# Nanobody mutations at a helix and strand surface of a HicA toxin

An exposed tryptophan beside a pair of histidines, with backbone groups and charged side chains nearby, poses a mixed chemical problem: a binder must cover the rings while leaving polar groups with suitable partners. The site studied here was such a surface, on a type II toxin-antitoxin system HicA family toxin from Micrococcales.

Target sequence: MVRAVPHRTVIAFLHHRGWWLDRVRGSHEVWRGPDGGRLVLPRHREVSPGVVRQLLRVFPDAPDGWR

Starting nanobody: QVQLQESGGGLVQAGGSLRLSCAASGRTSSLFMMGWFRQAPGTEREFVAAIKVSTGRIYYADSVKGRFTISIDKAKNTVYLQMNSLKPEDTAVYYCAAVLRISTTGFLNYWGQGTQVTVSS

Modelled complex:
């Protein structure tokens, strides 16, 4: 079961993995990774389970609490 | 807030070397990560290299591994990018970037203005 995660928790996780906020486009953030990765993250207080599911595909080693 | 000043760009022949510098000033006690991105005309900005200030952990893009070396002088809050064995495809504007950690989950992102690197064949 995938859960919503606070936006600030996702931000901290991304920075700790070497990912970088490239720019903000309206209600979305564009993130870039050291492997050439690109993520679009909605700027809501919580990141929805659908978006968390996408993050888990990119980061299979993400915290167990996200599942 | 942090200000970033890049230097060291220029014109160099293929096979040559350049060293980029990026000095951070302002609220530098909160520096979490510093690094380099580059952008060639008509392309998206791409990651080059980064270093976590606190741990010294280093990341490189696959395209530059073995040729580029990132380092930091913490006393000067200055990050360096030593670029060896340069190729024409390394031609781009190189941007310094910094991440400040202002709380457990609070982060701020800053970009420099860029320095041109041109590698002639």

All structures were modelled, and every verdict on binding is a prediction drawn from them rather than a measurement. Numbering is sequential along each chain and follows no antibody scheme. All mutations were in the nanobody, and toxin residues are marked as the target's.

## 1. Met33Asn + Phe107Val + Asn109Ile

This triple mutation was predicted to impair binding severely relative to the starting design. Met33 in CDR1 had rested against target Gly18 and Trp20. In CDR3, Phe107 had covered target Ala12 and His15, while Asn109 grazed target His15, Trp20 and Leu21. The variant could not be placed reliably. Lost nonpolar coverage was a plausible cause, but no single mutation could be blamed.

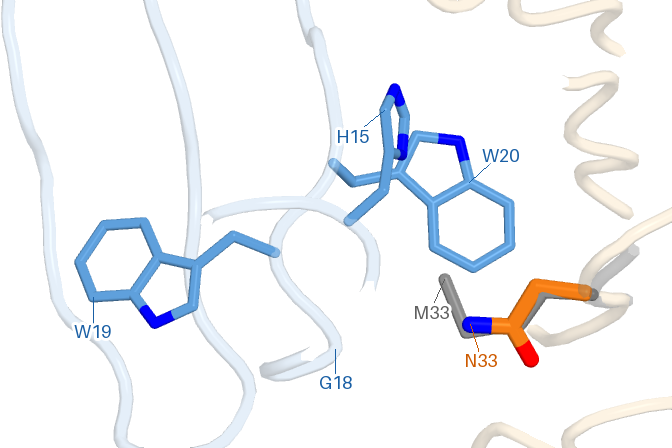
Met33Asn overlaid on the earlier pose, with the old side chain gray, the new one orange, and target His15, Gly18, Trp19 and Trp20 blue. The close-ups each come from a single predicted structure, whose polar contacts are dashed; the text counts only contacts that most of the models share.

## 2. Ser30Arg

Ser30Arg left predicted binding about the same and was not kept. Neither side chain at this CDR1 position made lasting contact with the target, so the added charge apparently found no partner.

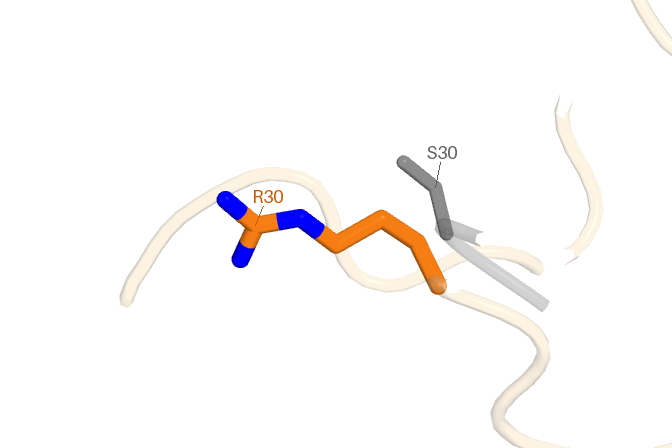
Ser30Arg, with no target residue near enough to draw.

## 3. Phe32Ile + Met33Val + Tyr59Phe

Together these mutations underperformed the starting design in silico. Phe32 in CDR1 had lain against target His15 and His16, Met33 against target Gly18 and Trp20, and Tyr59 in CDR2 against target Arg17, Gly18 and Pro34. No dependable arrangement emerged for the variant. The shorter, branched CDR1 side chains may have lacked reach, although losing the tyrosine hydroxyl could also have mattered.

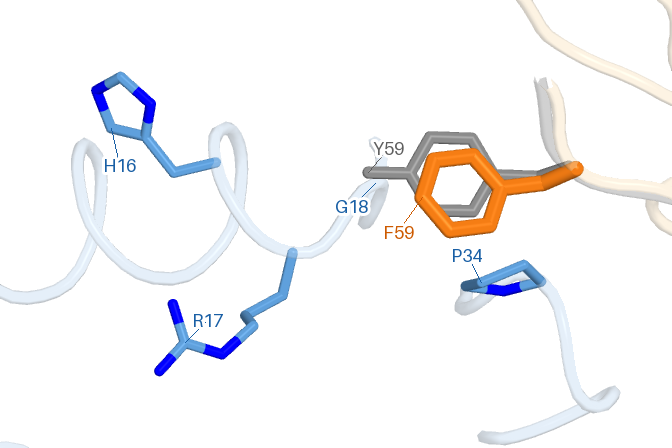
Tyr59Phe overlaid on the earlier pose, with target His16, Arg17, Gly18 and Pro34.

## 4. Phe32Met + Ala50Val

The pair was predicted to impair binding. It removed the aromatic ring beside target His15 and His16 and enlarged Ala50, a CDR2 residue whose methyl group met target Trp20. Either poorer histidine coverage or crowding of the tryptophan could explain the result, but the new geometry was too uncertain to tell.

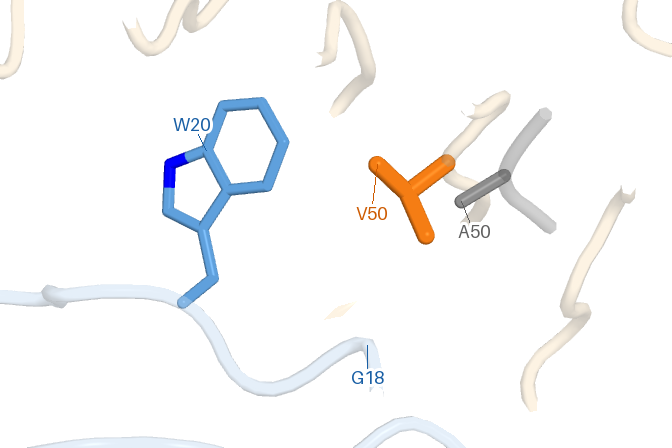
Ala50Val with target Gly18 and Trp20.

## 5. Gly35Lys + Asn109Val

This variant underperformed the starting design by a wide margin in silico. Gly35 in CDR1 had only brushed target Trp20, and Asn109 had lightly met target His15, Trp20 and Leu21. The new complex was poorly defined. A long, charged lysine may not have fitted where glycine sat, while valine removed an amide capable of hydrogen bonding.

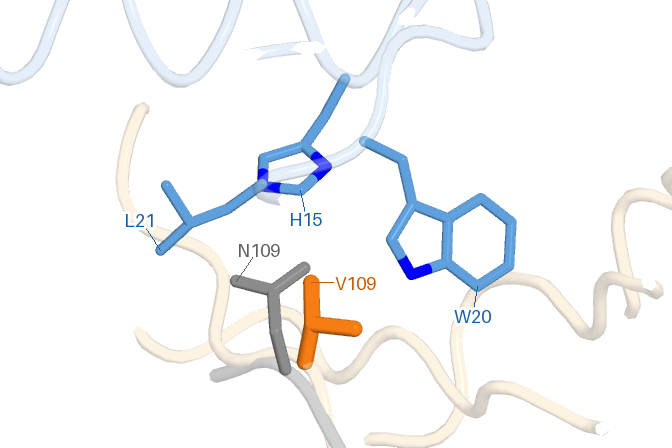
Asn109Val overlaid on the earlier pose, with target His15, Trp20 and Leu21.

## 6. Met33Lys + Thr55Ser

These mutations were predicted to improve binding, and both were carried forward. Methionine had simply leaned on target Gly18 and Trp20. Lys33 lay against target His15 and Trp20, hydrogen bonded to the backbone of target His15 and Trp19, and also bonded to that histidine's side chain. Lysine seemed suited to this spot because its hydrocarbon stem can cover a ring while its amine reaches polar acceptors. Position 55 in CDR2 had no stable contact before or after, making Lys33 the likelier contributor, though it was not tested alone.

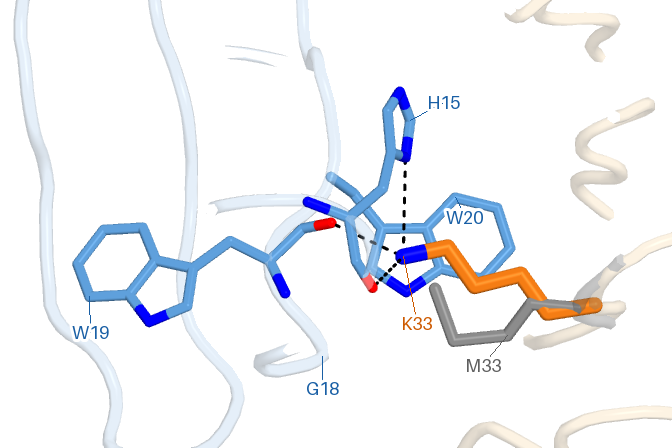
Met33Lys with target His15, Gly18, Trp19 and Trp20.

## 7. Asn109Gln

Asn109Gln outperformed the step 6 design in silico and was retained. Asparagine had by now settled against target Leu21. Glutamine kept that contact and added a hydrogen bond to the same residue's backbone, probably because its extra methylene brought the amide within reach of the strand. Nearby, Phe107 gained contact with target His16.

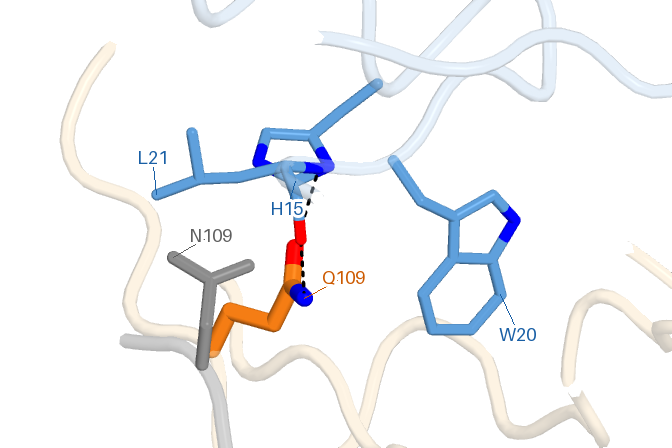
Asn109Gln with target His15, Trp20 and Leu21.

## 8. Ala50Leu + Arg101Leu + Phe107Gln

Relative to the step 7 design, this combination was predicted to impair binding greatly. Ala50 had adjoined target Trp20, Arg101 in CDR3 had skimmed target His16, and Phe107 had spanned target Ala12, His15 and His16. The variant's placement was unresolved. Bulk beside the tryptophan and a polar replacement for the phenyl ring were both plausible liabilities.

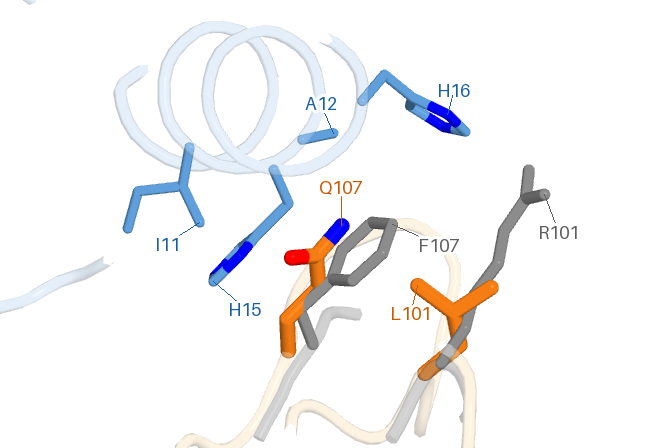
Phe107Gln and Arg101Leu overlaid on the earlier pose, with target Ile11, Ala12, His15 and His16.

## 9. Thr104His

With Thr104His, computed binding was essentially unchanged, and the step 7 design stood. This CDR3 threonine had only grazed target Ala12, and histidine made no persistent contact, so there was apparently little to lose.

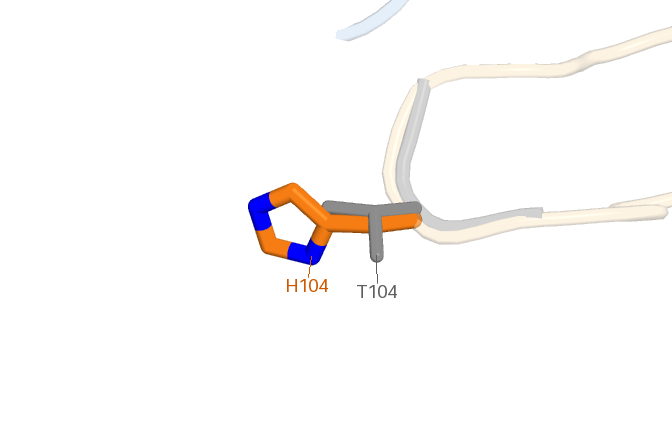
Thr104His, with no target residue within drawing distance.

## 10. Gly56Leu + Arg101Gln + Ile102Leu

This set outperformed the step 7 design in silico and became the best design so far. Positions 56 in CDR2 and 102 in CDR3 had no sustained contact before or after, and Gln101 brushed target His16 just as arginine had. The contacts did not explain the gain.

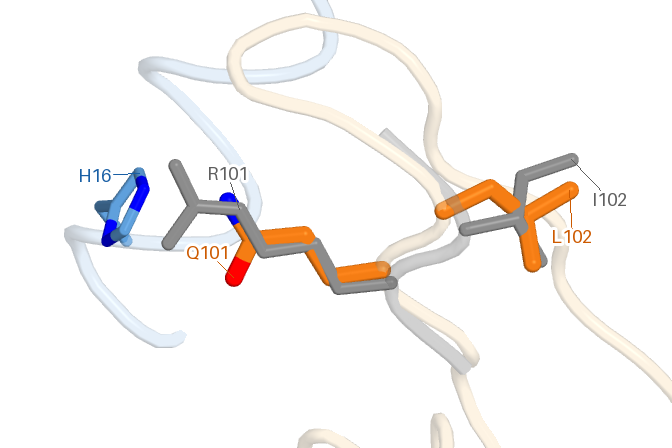
Arg101Gln and Ile102Leu with target His16.

## 11. Val99Phe + Thr105Val

These CDR3 mutations were predicted to impair binding sharply compared with the step 10 design. Val99 had nestled against target His15 and Trp20, and Thr105 against target Arg8 and Ala12 on the helix. No trustworthy complex resulted. Valine is close to threonine in size, so the bulky phenylalanine was the more obvious suspect, but this step did not separate them.

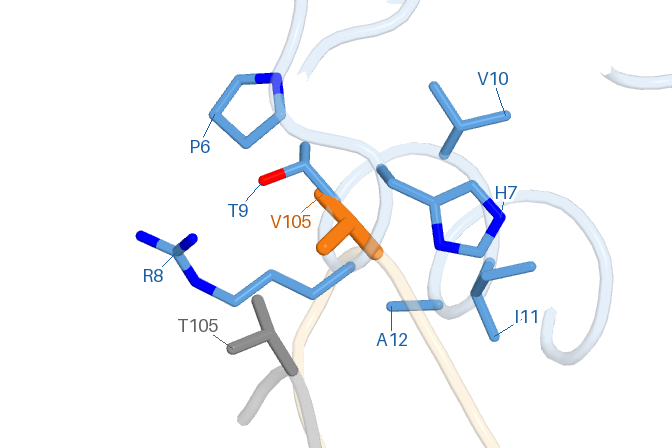
Thr105Val overlaid on the earlier pose, with target residues Pro6 through Ala12.

## 12. Lys33Leu + Val99Trp + Phe107Leu

In silico, the triple mutant heavily underperformed the best design so far. Leucine could not supply the hydrogen bonds from Lys33 to target His15 and Trp19, tryptophan added bulk beside target His15 and Trp20, and position 107 lost its ring against the target helix. Any of these could have contributed, and the new contacts could not be established.

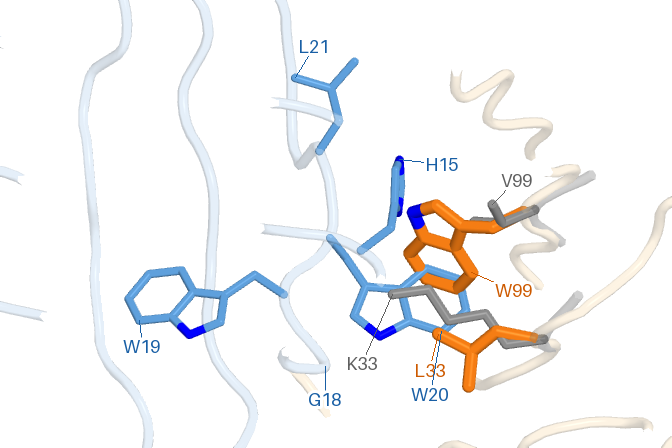
Lys33Leu and Val99Trp overlaid on the earlier pose, with target His15, Gly18, Trp19, Trp20 and Leu21.

## 13. Ser103Gly + Gly106Asp

The predicted effect of this pair was neutral, and it was not adopted. Neither CDR3 position engaged the target steadily in either design, which may be why altered flexibility and a new negative charge were tolerated.

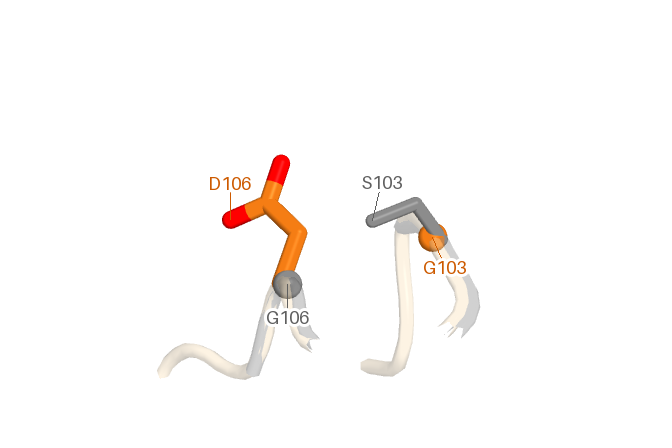
Ser103Gly and Gly106Asp, with no target residue close enough to show.

## 14. Thr104Pro

Thr104Pro roughly matched the step 10 design in silico and was set aside. Proline, like threonine, touched target Ala12 only lightly. Together with the histidine variant, this suggested that the interface depended little on this side chain.

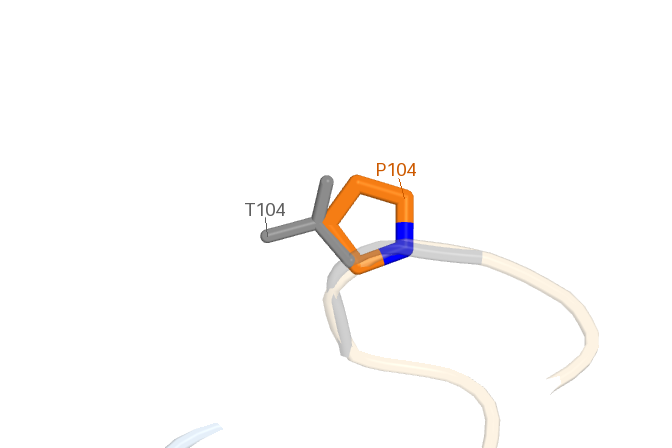
Thr104Pro, with no target residue near enough to draw.

## 15. Phe32Leu

On its own, Phe32Leu was predicted to impair binding. Phenylalanine had covered target His15 and His16, whereas leucine scarcely reached the latter. Other packing also disappeared: Lys33 against target His15, Thr105 against target Ala12, and Phe107 against target His16. The broad ring therefore seemed to help seat both loops on the helix, consistent with the losses in steps containing isoleucine or methionine here.

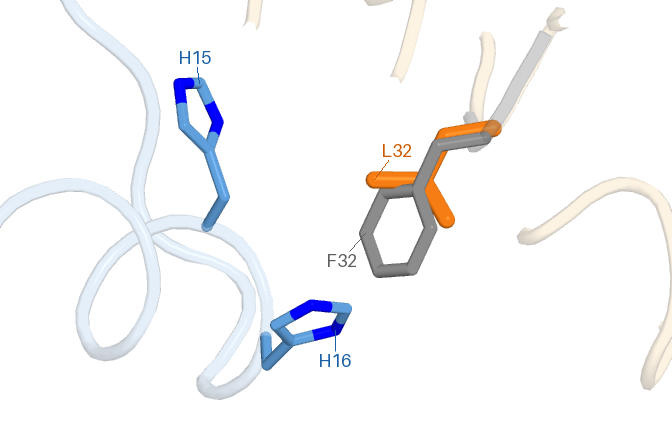
Phe32Leu with target His15 and His16.

## 16. Ser54Leu + Thr104Pro

This combination made no appreciable difference to predicted binding, so the step 10 design remained. Position 54 in CDR2 formed no lasting contact as serine or leucine, and Pro104 again only skimmed target Ala12. The added hydrophobic surface apparently had nothing to cover.

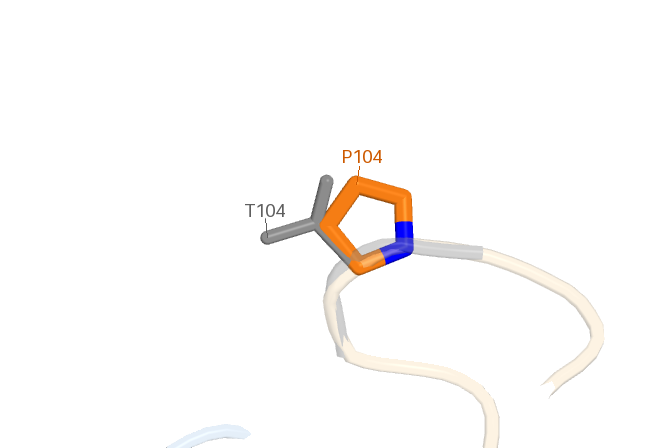
Thr104Pro in the double mutant, with no target residue close enough to show.

## 17. Val99Leu

Val99Leu markedly underperformed the best design so far in silico. Leucine still met target His15 and Trp20, and contacts appeared between Tyr59 and target Gly18 and between Gln109 and target Trp20. However, Phe32 and Lys33 no longer packed against target His15, and Lys33 lost its hydrogen bond to that side chain. One extra carbon seemed enough to disturb the neighbouring interactions around the histidine.

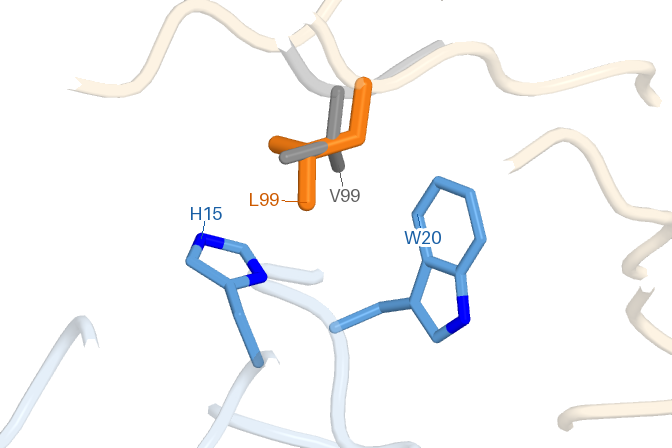
Val99Leu with target His15 and Trp20.

## 18. Val99Phe

Val99Phe alone was predicted to impair binding severely. Where valine had fitted against target His15 and Trp20, phenylalanine left the complex without a well-defined arrangement. This mutation was thus sufficient for a loss like that in step 11, and every larger residue tried here was consistent with limited space.

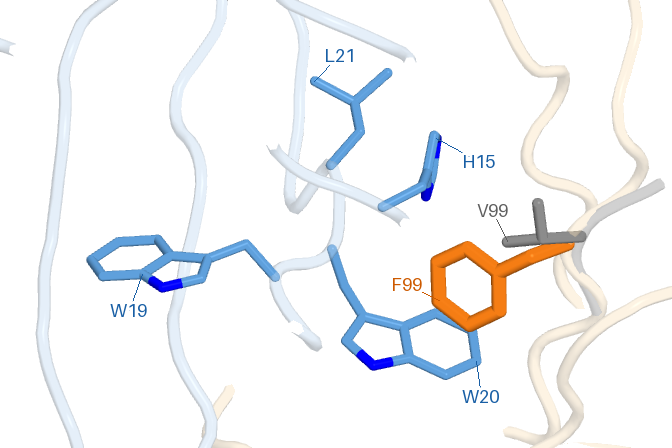
Val99Phe overlaid on the earlier pose, with target His15, Trp19, Trp20 and Leu21.

## The resulting design and the target's preferences

The best design overall came from step 10 and carried Met33Lys + Thr55Ser + Gly56Leu + Arg101Gln + Ile102Leu + Asn109Gln. It far outperformed the starting nanobody in silico, and its interface was modelled with confidence.

Final sequence: QVQLQESGGGLVQAGGSLRLSCAASGRTSSLFKMGWFRQAPGTEREFVAAIKVSSLRIYYADSVKGRFTISIDKAKNTVYLQMNSLKPEDTAVYYCAAVLQLSTTGFLQYWGQGTQVTVSS

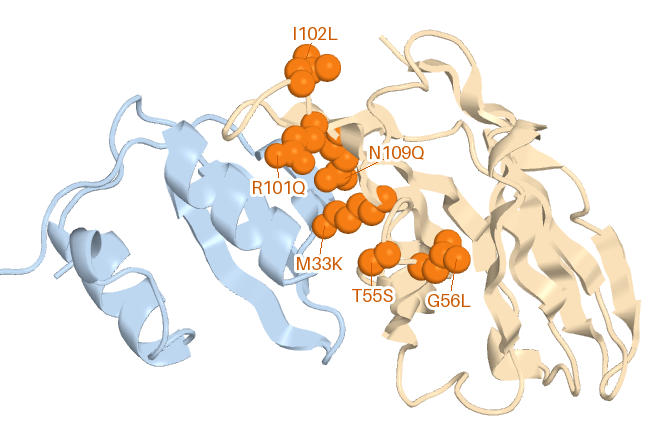
The final complex, with the target pale blue, the nanobody pale orange, and side chains differing from the start as orange spheres.

The predictions favored a close fit around target His15, His16 and Trp20. Phenylalanines at 32 and 107 covered the histidines, although only position 32 was tested alone. Compact Val99 met both target His15 and Trp20, while Ala50, Ala97 and framework Phe37 and Phe47 surrounded the tryptophan. Long polar side chains were favored where they could reach target backbone: lysine at 33 and glutamine at 109. Framework Glu44 and Arg45 formed salt bridges with target Arg23 and Asp22, respectively, but were never varied.

Mutations at 30, 54, 103, 104 and 106 made little computed difference. The predictions argued most directly against enlarging Val99 or replacing Phe32 with an aliphatic residue. On the weaker evidence of combined mutations, they also favored keeping positions 35 and 50 small, retaining the lysine at 33, and preserving the aromatic ring at 107.